# Reading a minibinder interface on a phosphopantetheine binding protein

The surface our binder covers is mostly helical, a patch of leucines bordered by acidic side chains. It belongs to a phosphopantetheine binding protein from Kitasatospora, and the 93-residue minibinder meets it mainly with helices 1 and 4.

Target sequence: MTDQELLDLLHQGLHKVTPRTFPPLAKDDSVLALGVDSLELLELVSWAEEQTGRRVPDATLLGVETVGDLCAALGTVPEHAVRP

Starting binder: SPERRRELLRFIREEFRAVKDEYNDFLRRGKGKEALYLFFQFLAQFTDDPDLQRELQDIFEEGASEIDDPNAEEFIFKVEIAFLLRLLRRFVQ

Co-folded model of the target and the binder:
Amino acid sequence: MTDQELLDLLHQGLHKVTPRTFPPLAKDDSVLALGVDSLELLELVSWAEEQTGRRVPDATLLGVETVGDLCAALGTVPEHAVRP
Amino acid sequence: SPERRRELLRFIREEFRAVKDEYNDFLRRGKGKEALYLFFQFLAQFTDDPDLQRELQDIFEEGASEIDDPNAEEFIFKVEIAFLLRLLRRFVQ
Repeated sequence: MTDQELLDLLHQGLHKVTPRTFPPLAKDDSVLALGVDSLELLELVSWAEEQTGRRVPDATLLGVETVGDLCAALGTVPEHAVRP
Repeated sequence: SPERRRELLRFIREEFRAVKDEYNDFLRRGKGKEALYLFFQFLAQFTDDPDLQRELQDIFEEGASEIDDPNAEEFIFKVEIAFLLRLLRRFVQ
């Protein structure tokens, strides 16, 4: 998936996990500055894993600060992370 | 599964709404340790397992030691993620 496709996916996911509306996402957007709490973040990630069929490791989740970090986690294909 | 994890997280988020105003009030007043403790107490209610409760307490104590600087919200956020991941590992395995 392209970065823009991942941004659009995450934008859609935010509207599923919270009743608020959000402007289009940019990679430099801080997750905290968007007002996303820890529960919403993990719910968003779980939804995105369902949509993409990918798995975000727990260690990666502990390091997420920006929307770009989420995109990298979902879009990156590490040597061992690809799952059929 | 991601679907079951998402369903559990949604349930927890809905339950958290009952205390979210108090939590946010602690954060607005710069009482990050109190906010984190409230979050810990809230999550501990989801288990009677004393080993899990101890693990959550250990995560709290380690995280609380780092809250003394102006970036406390980021540290609180990361500690909350650690709490949630530990809790989810018990119930979604």

Nothing here is measured: every structure and outcome comes from a prediction model. Each variant is compared with the parent sequence, the best design so far.

## 1. F16Q/I81L

The binder's Phe16 rests on target Leu39, and its Ile81 on target Ser38, Leu42 and Leu62. True or false: F16Q/I81L weakens predicted binding.

Prediction: True, it weakens. Gln16 only grazes target Asp37 and Leu39, Leu81 trades Ser38 for Leu41, and binder Lys78 loses its salt bridge to target Glu65. Lost aromatic packing or the reshaped side chain at 81 could be responsible.

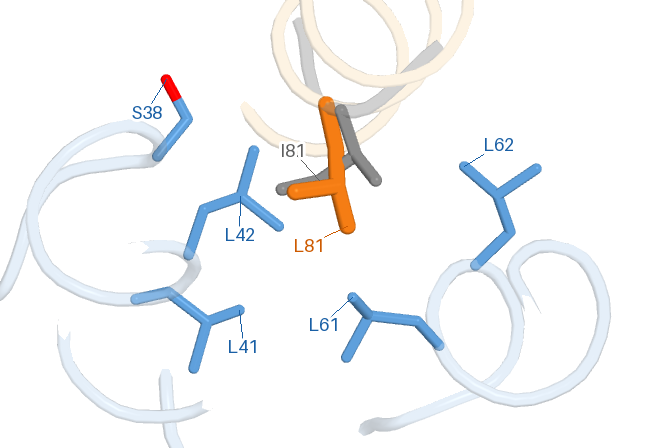
I81L beside target Ser38, Leu41, Leu42 and Leu62, with the old side chain gray, the new one orange and target residues blue. In every panel, a dashed line is a polar contact in that particular model; only those that persist from model to model count as bonds in the text.

## 2. E3H/K20I/E80F

Binder Glu3 lies against target Glu50, Lys20 pairs with target Asp37, and Glu80 hydrogen-bonds to target Ser38. Does E3H/K20I/E80F improve predicted affinity?

Prediction: No, affinity is far poorer, and the model cannot place the binder reliably. Two polar partners become hydrophobic at once, a plausible cause, though the edits cannot be separated.

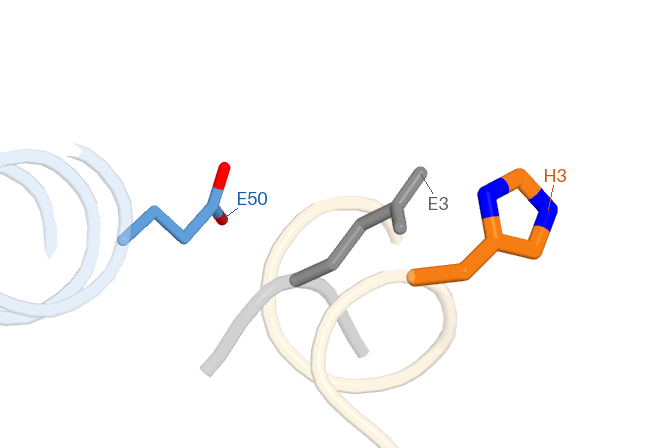
E3H near target Glu50, with the variant laid onto the parent's pose.

## 3. E3R

Here only binder Glu3, against target Glu50, changes. Does E3R strengthen predicted binding?

Prediction: Yes, it does. Arg3 also leans on Glu50, without a salt bridge, so the likely benefit is a positive charge replacing a negative one beside an acidic surface. E3R joins the parent sequence.

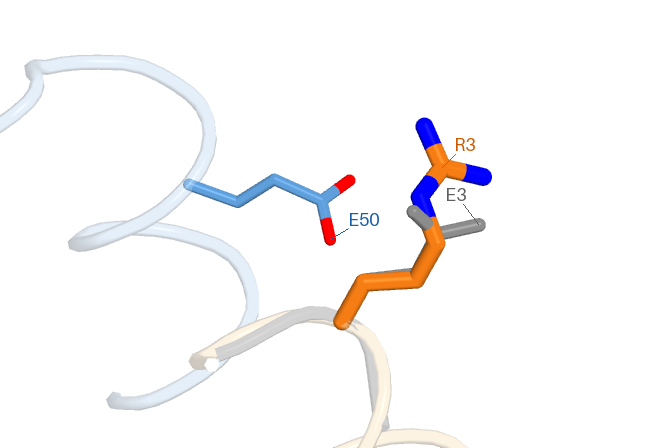
E3R beside target Glu50.

## 4. F75V/I81V

Binder Phe75 has no lasting contact with the target, while Ile81 touches target Ser38, Leu42 and Leu62. How would you describe the predicted impact of F75V/I81V on binding?

Prediction: Positive, most likely. Val75 also stays clear of the target, and Val81 packs only against Ser38. The contacts do not explain the gain, and neither edit can claim it alone. Both are carried forward.

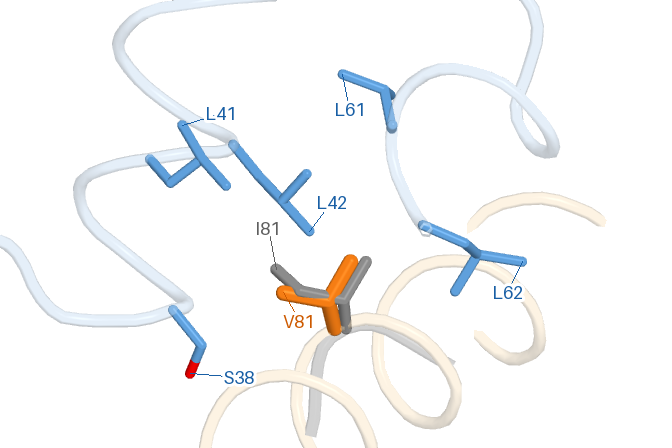
I81V among target Ser38, Leu41, Leu42, Leu61 and Leu62.

## 5. E80I

Binder Glu80 accepts a hydrogen bond from target Ser38. True or false: E80I weakens predicted binding.

Prediction: True, and severely; no dependable pose emerges. Isoleucine offers the serine hydroxyl no partner, which suggests that Glu80 helps fix the binder in place. The same loss may have hurt variant 2.

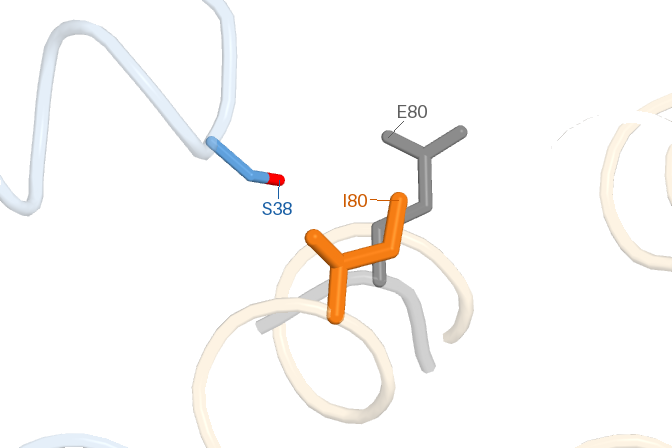
E80I next to target Ser38.

## 6. L9D/E74R

Binder Leu9 packs against target Leu42 and Glu43. Binder Glu74 touches target Leu32 and sits near the like charge of Glu65. Does L9D/E74R give better predicted affinity than the parent sequence?

Prediction: No, much poorer. Arg74 gains a salt bridge to Glu65, but Asp9 puts a negative charge beside Glu43, and binder Pro2, Arg3 and Arg6 all lose contacts. An acid in place of a packing leucine probably outweighs the new bridge.

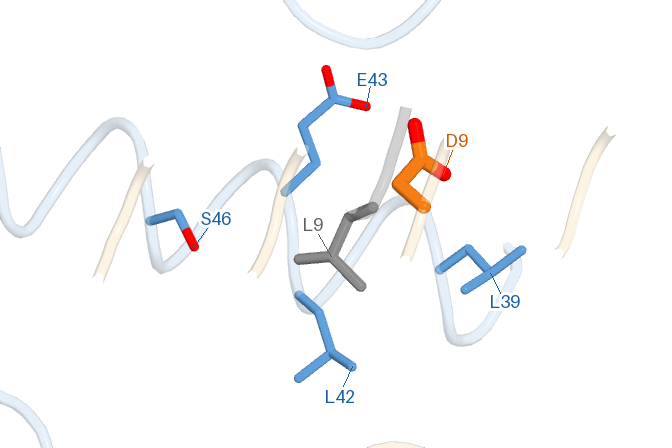
L9D among target Leu39, Leu42, Glu43 and Ser46.

## 7. R5S/R6L/E74K

In the current parent, Arg5 touches target Ser46 and forms salt bridges with Glu49 and Asp58. Binder Arg6 rests on target Trp47, and Glu74 remains near target Leu32 and Glu65. Does R5S/R6L/E74K strengthen predicted binding?

Prediction: Yes, binding is stronger. Ser5 gives up both bridges, but Leu6 packs against Glu43 and Trp47, and Lys74 pairs with Glu65 while still touching Leu32. Binder Glu73 also reaches Leu32. Nonpolar packing and the charge reversal may together repay the loss. All three edits are kept.

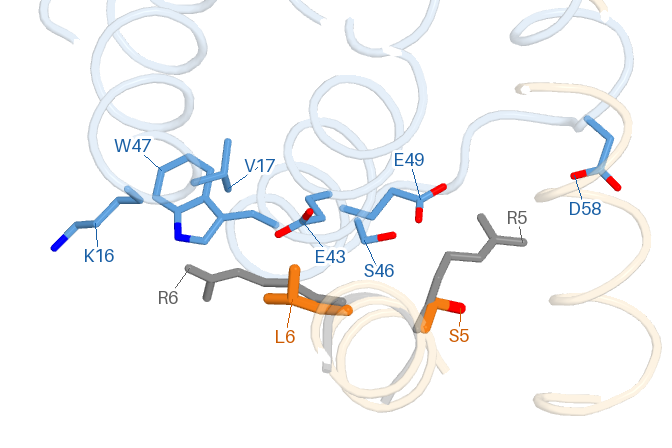
R6L and R5S near target Glu43, Ser46, Trp47, Glu49 and Asp58.

## 8. A82V/L85M

Binder Ala82 just brushes target Leu62, while Leu85 nestles among target Leu42, Asp58, Leu61 and Leu62. What is the predicted impact of A82V/L85M on binding?

Prediction: Strongly negative, most likely. Val82 still only brushes Leu62, and Met85 loses Leu42. A new salt bridge from binder Arg3 to target Glu50 does not compensate. Leucine's shape may suit this patch better, though added bulk at 82 could also matter.

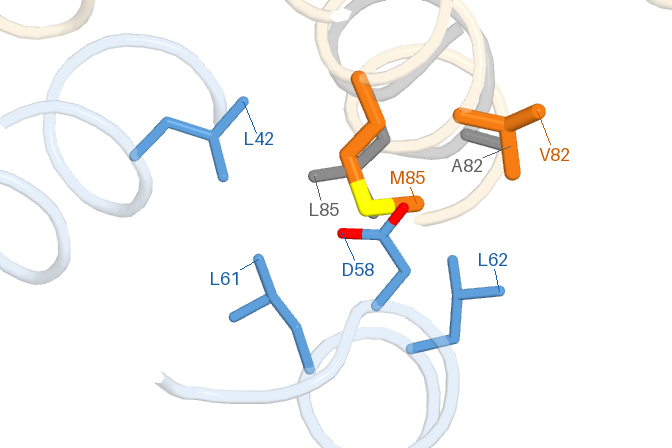
L85M and A82V beside target Leu42, Asp58, Leu61 and Leu62.

## 9. L9R/E73R/A82I

Binder Leu9 touches target Leu42 and Glu43, Glu73 touches target Leu32, and Ala82 grazes target Leu62. True or false: L9R/E73R/A82I weakens predicted binding.

Prediction: True, by a wide margin, and the binder's placement becomes uncertain. Charge at position 9 is again a suspect, but so are the other two edits.

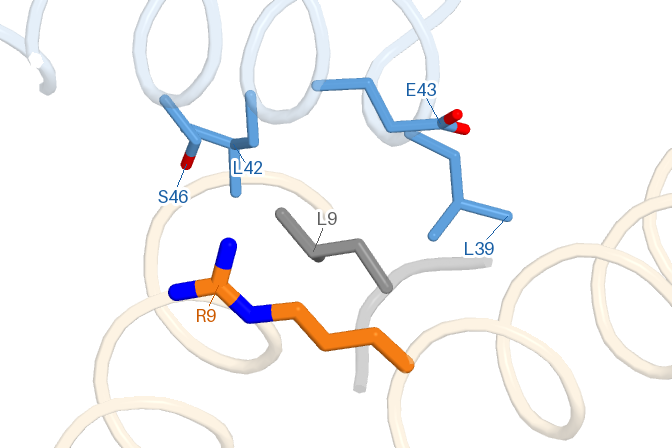
L9R near target Leu39, Leu42, Glu43 and Ser46, with the variant laid onto the parent's pose.

## 10. R13F

Binder Arg13 forms a salt bridge with target Glu43. Does R13F improve predicted affinity?

Prediction: No, affinity drops sharply. Phe13 lies against target Asp37 and Leu39 instead. Binder Pro2 loses target Glu49 and Glu50, and Leu6 loses target Trp47, so the bridge appears to hold helix 1 in position.

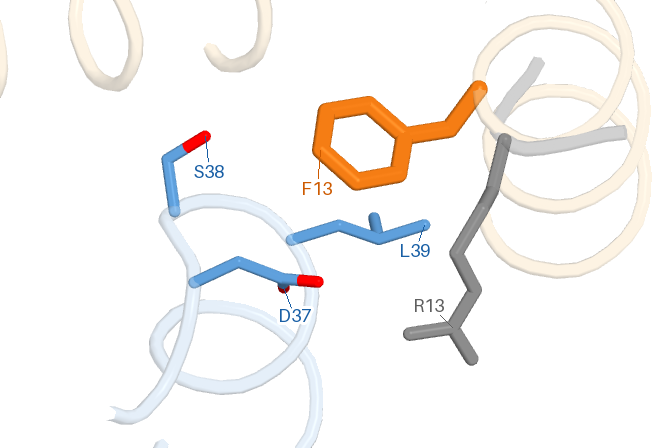
R13F near target Asp37, Ser38 and Leu39, with the old binder laid onto the new pose.

## 11. V81A

Binder Val81 sits against target Ser38. Does V81A strengthen predicted binding?

Prediction: No, binding gets weaker. Ala81 hardly reaches target Ser38, Leu42 or Leu62, and binder Glu73 slips off target Leu32. A lone methyl group is probably too small for this space.

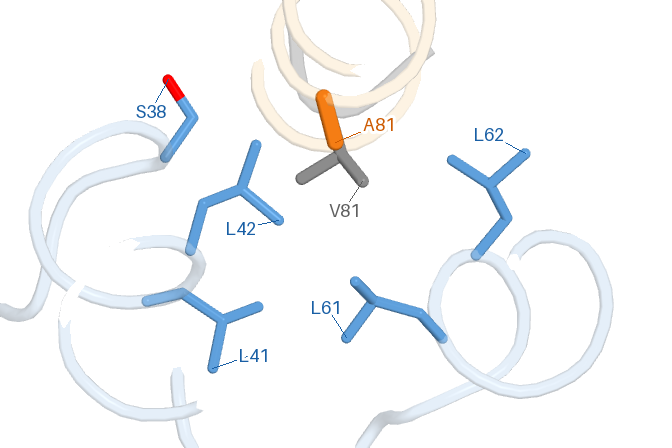
V81A among target Ser38, Leu41, Leu42, Leu61 and Leu62.

## 12. R3L/L85F

Binder Arg3 now only skims target Glu50, and Leu85 contacts target Leu42, Asp58, Leu61 and Leu62. How would you describe the predicted impact of R3L/L85F on binding?

Prediction: Very negative, most likely. Leu3 still skims Glu50 but carries no charge, and Phe85 loses Leu62. Like methionine, phenylalanine keeps only part of leucine's contacts, although the missing charge may share the blame.

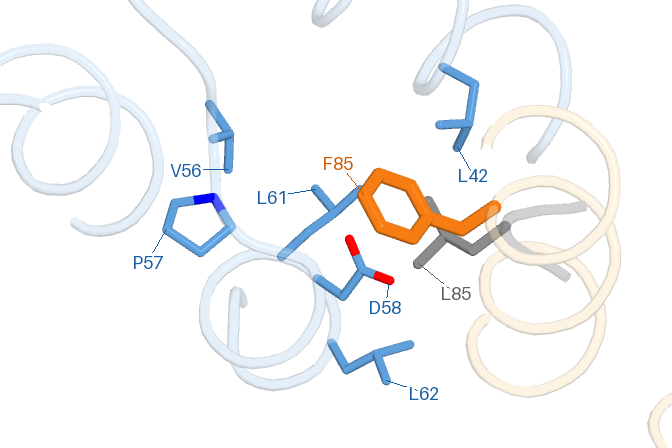
L85F beside target Leu42, Asp58, Leu61 and Leu62.

## 13. P2M/E80T

Binder Pro2 packs against target Glu49, Glu50 and Arg55, and Glu80 bonds to target Ser38. True or false: P2M/E80T weakens predicted binding.

Prediction: True, greatly. Met2 loses Arg55 and binder Leu6 leaves target Trp47, yet Thr80 still hydrogen-bonds to Ser38. Either glutamate's charge and reach matter beyond that bond, or replacing proline is costly, or both.

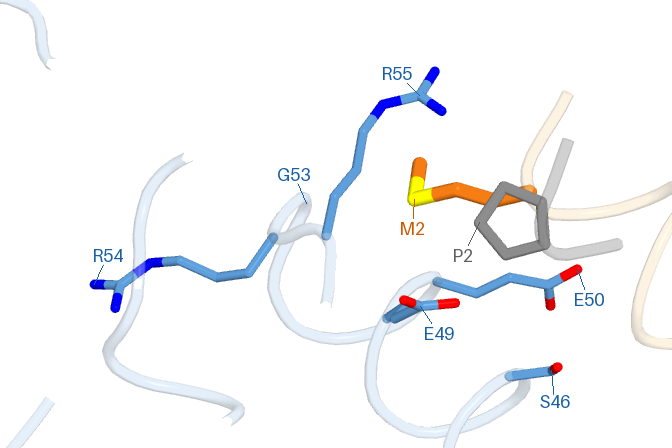
P2M near target Ser46, Glu49, Glu50 and Arg55.

## 14. P2S/V81A

Again we have binder Pro2 on target Glu49, Glu50 and Arg55, and Val81 on target Ser38. Does P2S/V81A give better predicted affinity than the parent sequence?

Prediction: No, poorer. Ser2 hydrogen-bonds to Glu49 and Arg55 and still touches Glu50, while Ala81 again makes only faint contact. V81A alone also lowers predicted affinity, so serine may be tolerable, but its new bonds bring no rescue.

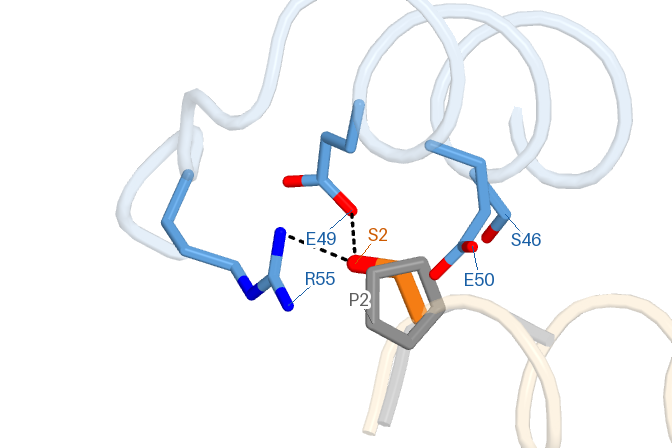
P2S near target Ser46, Glu49, Glu50 and Arg55.

## 15. F39M

The binder's Phe39, on helix 2, makes only glancing contact with target Ser38. Does F39M strengthen predicted binding?

Prediction: No, binding stays about the same. Met39 has no persistent target contact, suggesting that this position contributes little. The parent keeps Phe39.

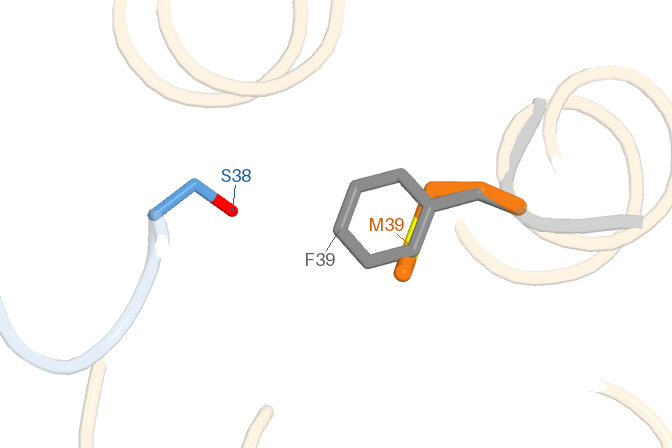
F39M near target Ser38.

## 16. S5N/L9F

Binder Ser5 grazes target Ser46, and Leu9 packs against target Leu42 and Glu43. What is the predicted impact of S5N/L9F on binding?

Prediction: Negative, most likely. Asn5 lightly touches target Ser46, Glu49 and Arg55, and Phe9 keeps both of leucine's partners, so the contacts leave the decline unexplained. It is milder than in the variants with a charge at 9, consistent with a nonpolar preference there.

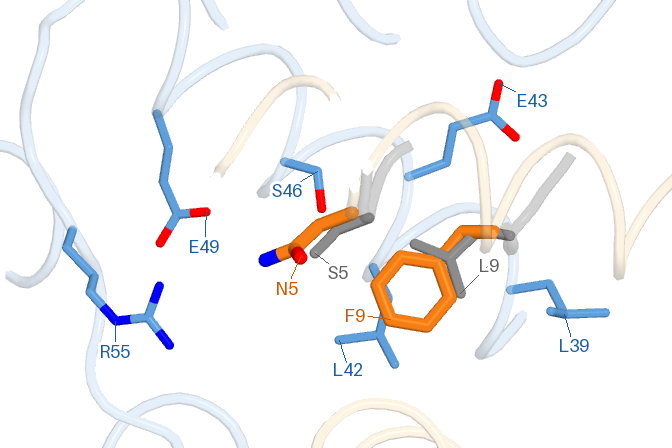
L9F and S5N near target Leu42, Glu43, Ser46, Glu49 and Arg55.

## 17. R13N/F77R

Binder Arg13 pairs with target Glu43, and Phe77 spreads across target Val31, Leu32, Asp37, Ser38 and Leu41. True or false: R13N/F77R weakens predicted binding.

Prediction: True, it becomes much weaker. Asn13 touches target Leu39 and hydrogen-bonds to Glu43, but the salt bridge is gone. Arg77 bonds to the backbone of target Val36 while losing Val31, Ser38 and Leu41. Hydrogen bonds seem a poor exchange for a charge pair and broad aromatic packing.

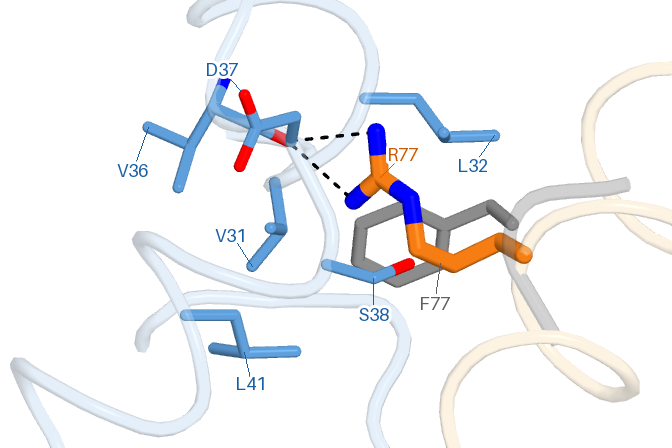
F77R among target Val31, Leu32, Val36, Asp37, Ser38 and Leu41.

## 18. I12F

Binder Ile12 rests on target Leu39. Does I12F improve predicted affinity?

Prediction: No, affinity is about equal. Phe12 scarcely meets Leu39, so close packing here seems dispensable. The parent keeps Ile12.

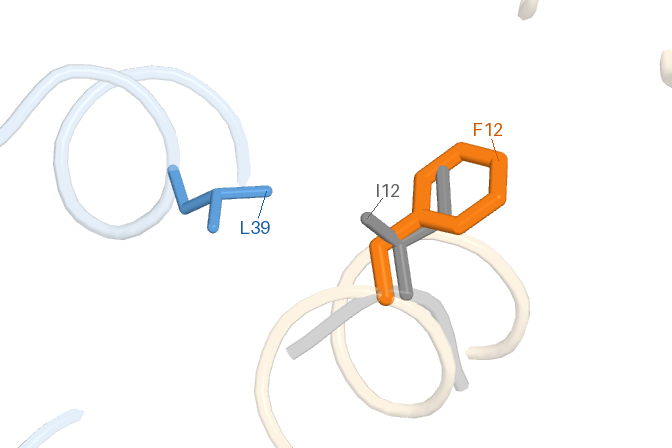
I12F beside target Leu39.

## What this target wants

The best design is variant 7, carrying E3R/R5S/R6L/E74K/F75V/I81V. It is predicted to bind far better than the start, with a confidently modelled interface.

Final binder: SPRRSLELLRFIREEFRAVKDEYNDFLRRGKGKEALYLFFQFLAQFTDDPDLQRELQDIFEEGASEIDDPNAEKVIFKVEVAFLLRLLRRFVQ

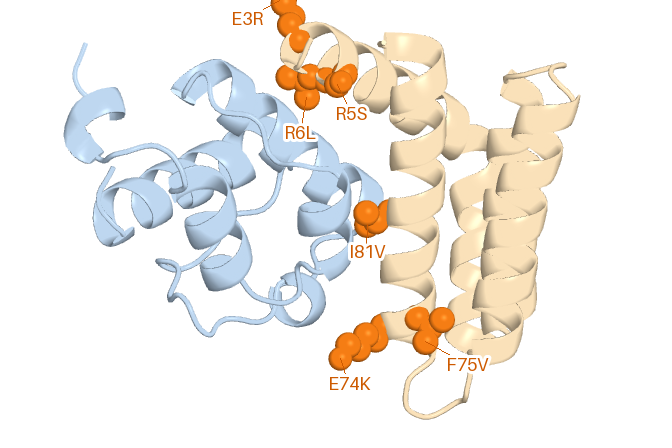
The final complex, with the target pale blue, the binder pale orange and side chains that differ from the start as orange spheres.

The predictions favor a nonpolar center with well-fitted side chains. Binder Leu9, Leu84 and Leu85 gather around target Leu42, although position 84 is untested. Phe77 covers target Val31, Leu32 and Leu41, Leu6 meets target Trp47, and position 81 does better with valine than alanine.

Around that center, they favor glutamate at binder position 80 for target Ser38 and positive charges facing the target's acids: Arg13 for Glu43, Lys74 and Lys78 for Glu65, and Arg3 near Glu50. Binder Arg89 also pairs with target Asp58. Positions 12 and 39 tolerate the substitutions tried.

The clearest things to avoid are a hydrophobic residue at 13 or 80 and shrinking 81 to alanine. Charge at 9, arginine at 77, and methionine or phenylalanine at 85 also look unfavorable, though each appears only alongside other edits. Extra salt bridges or hydrogen bonds are not expected to make up for disturbed packing in the center.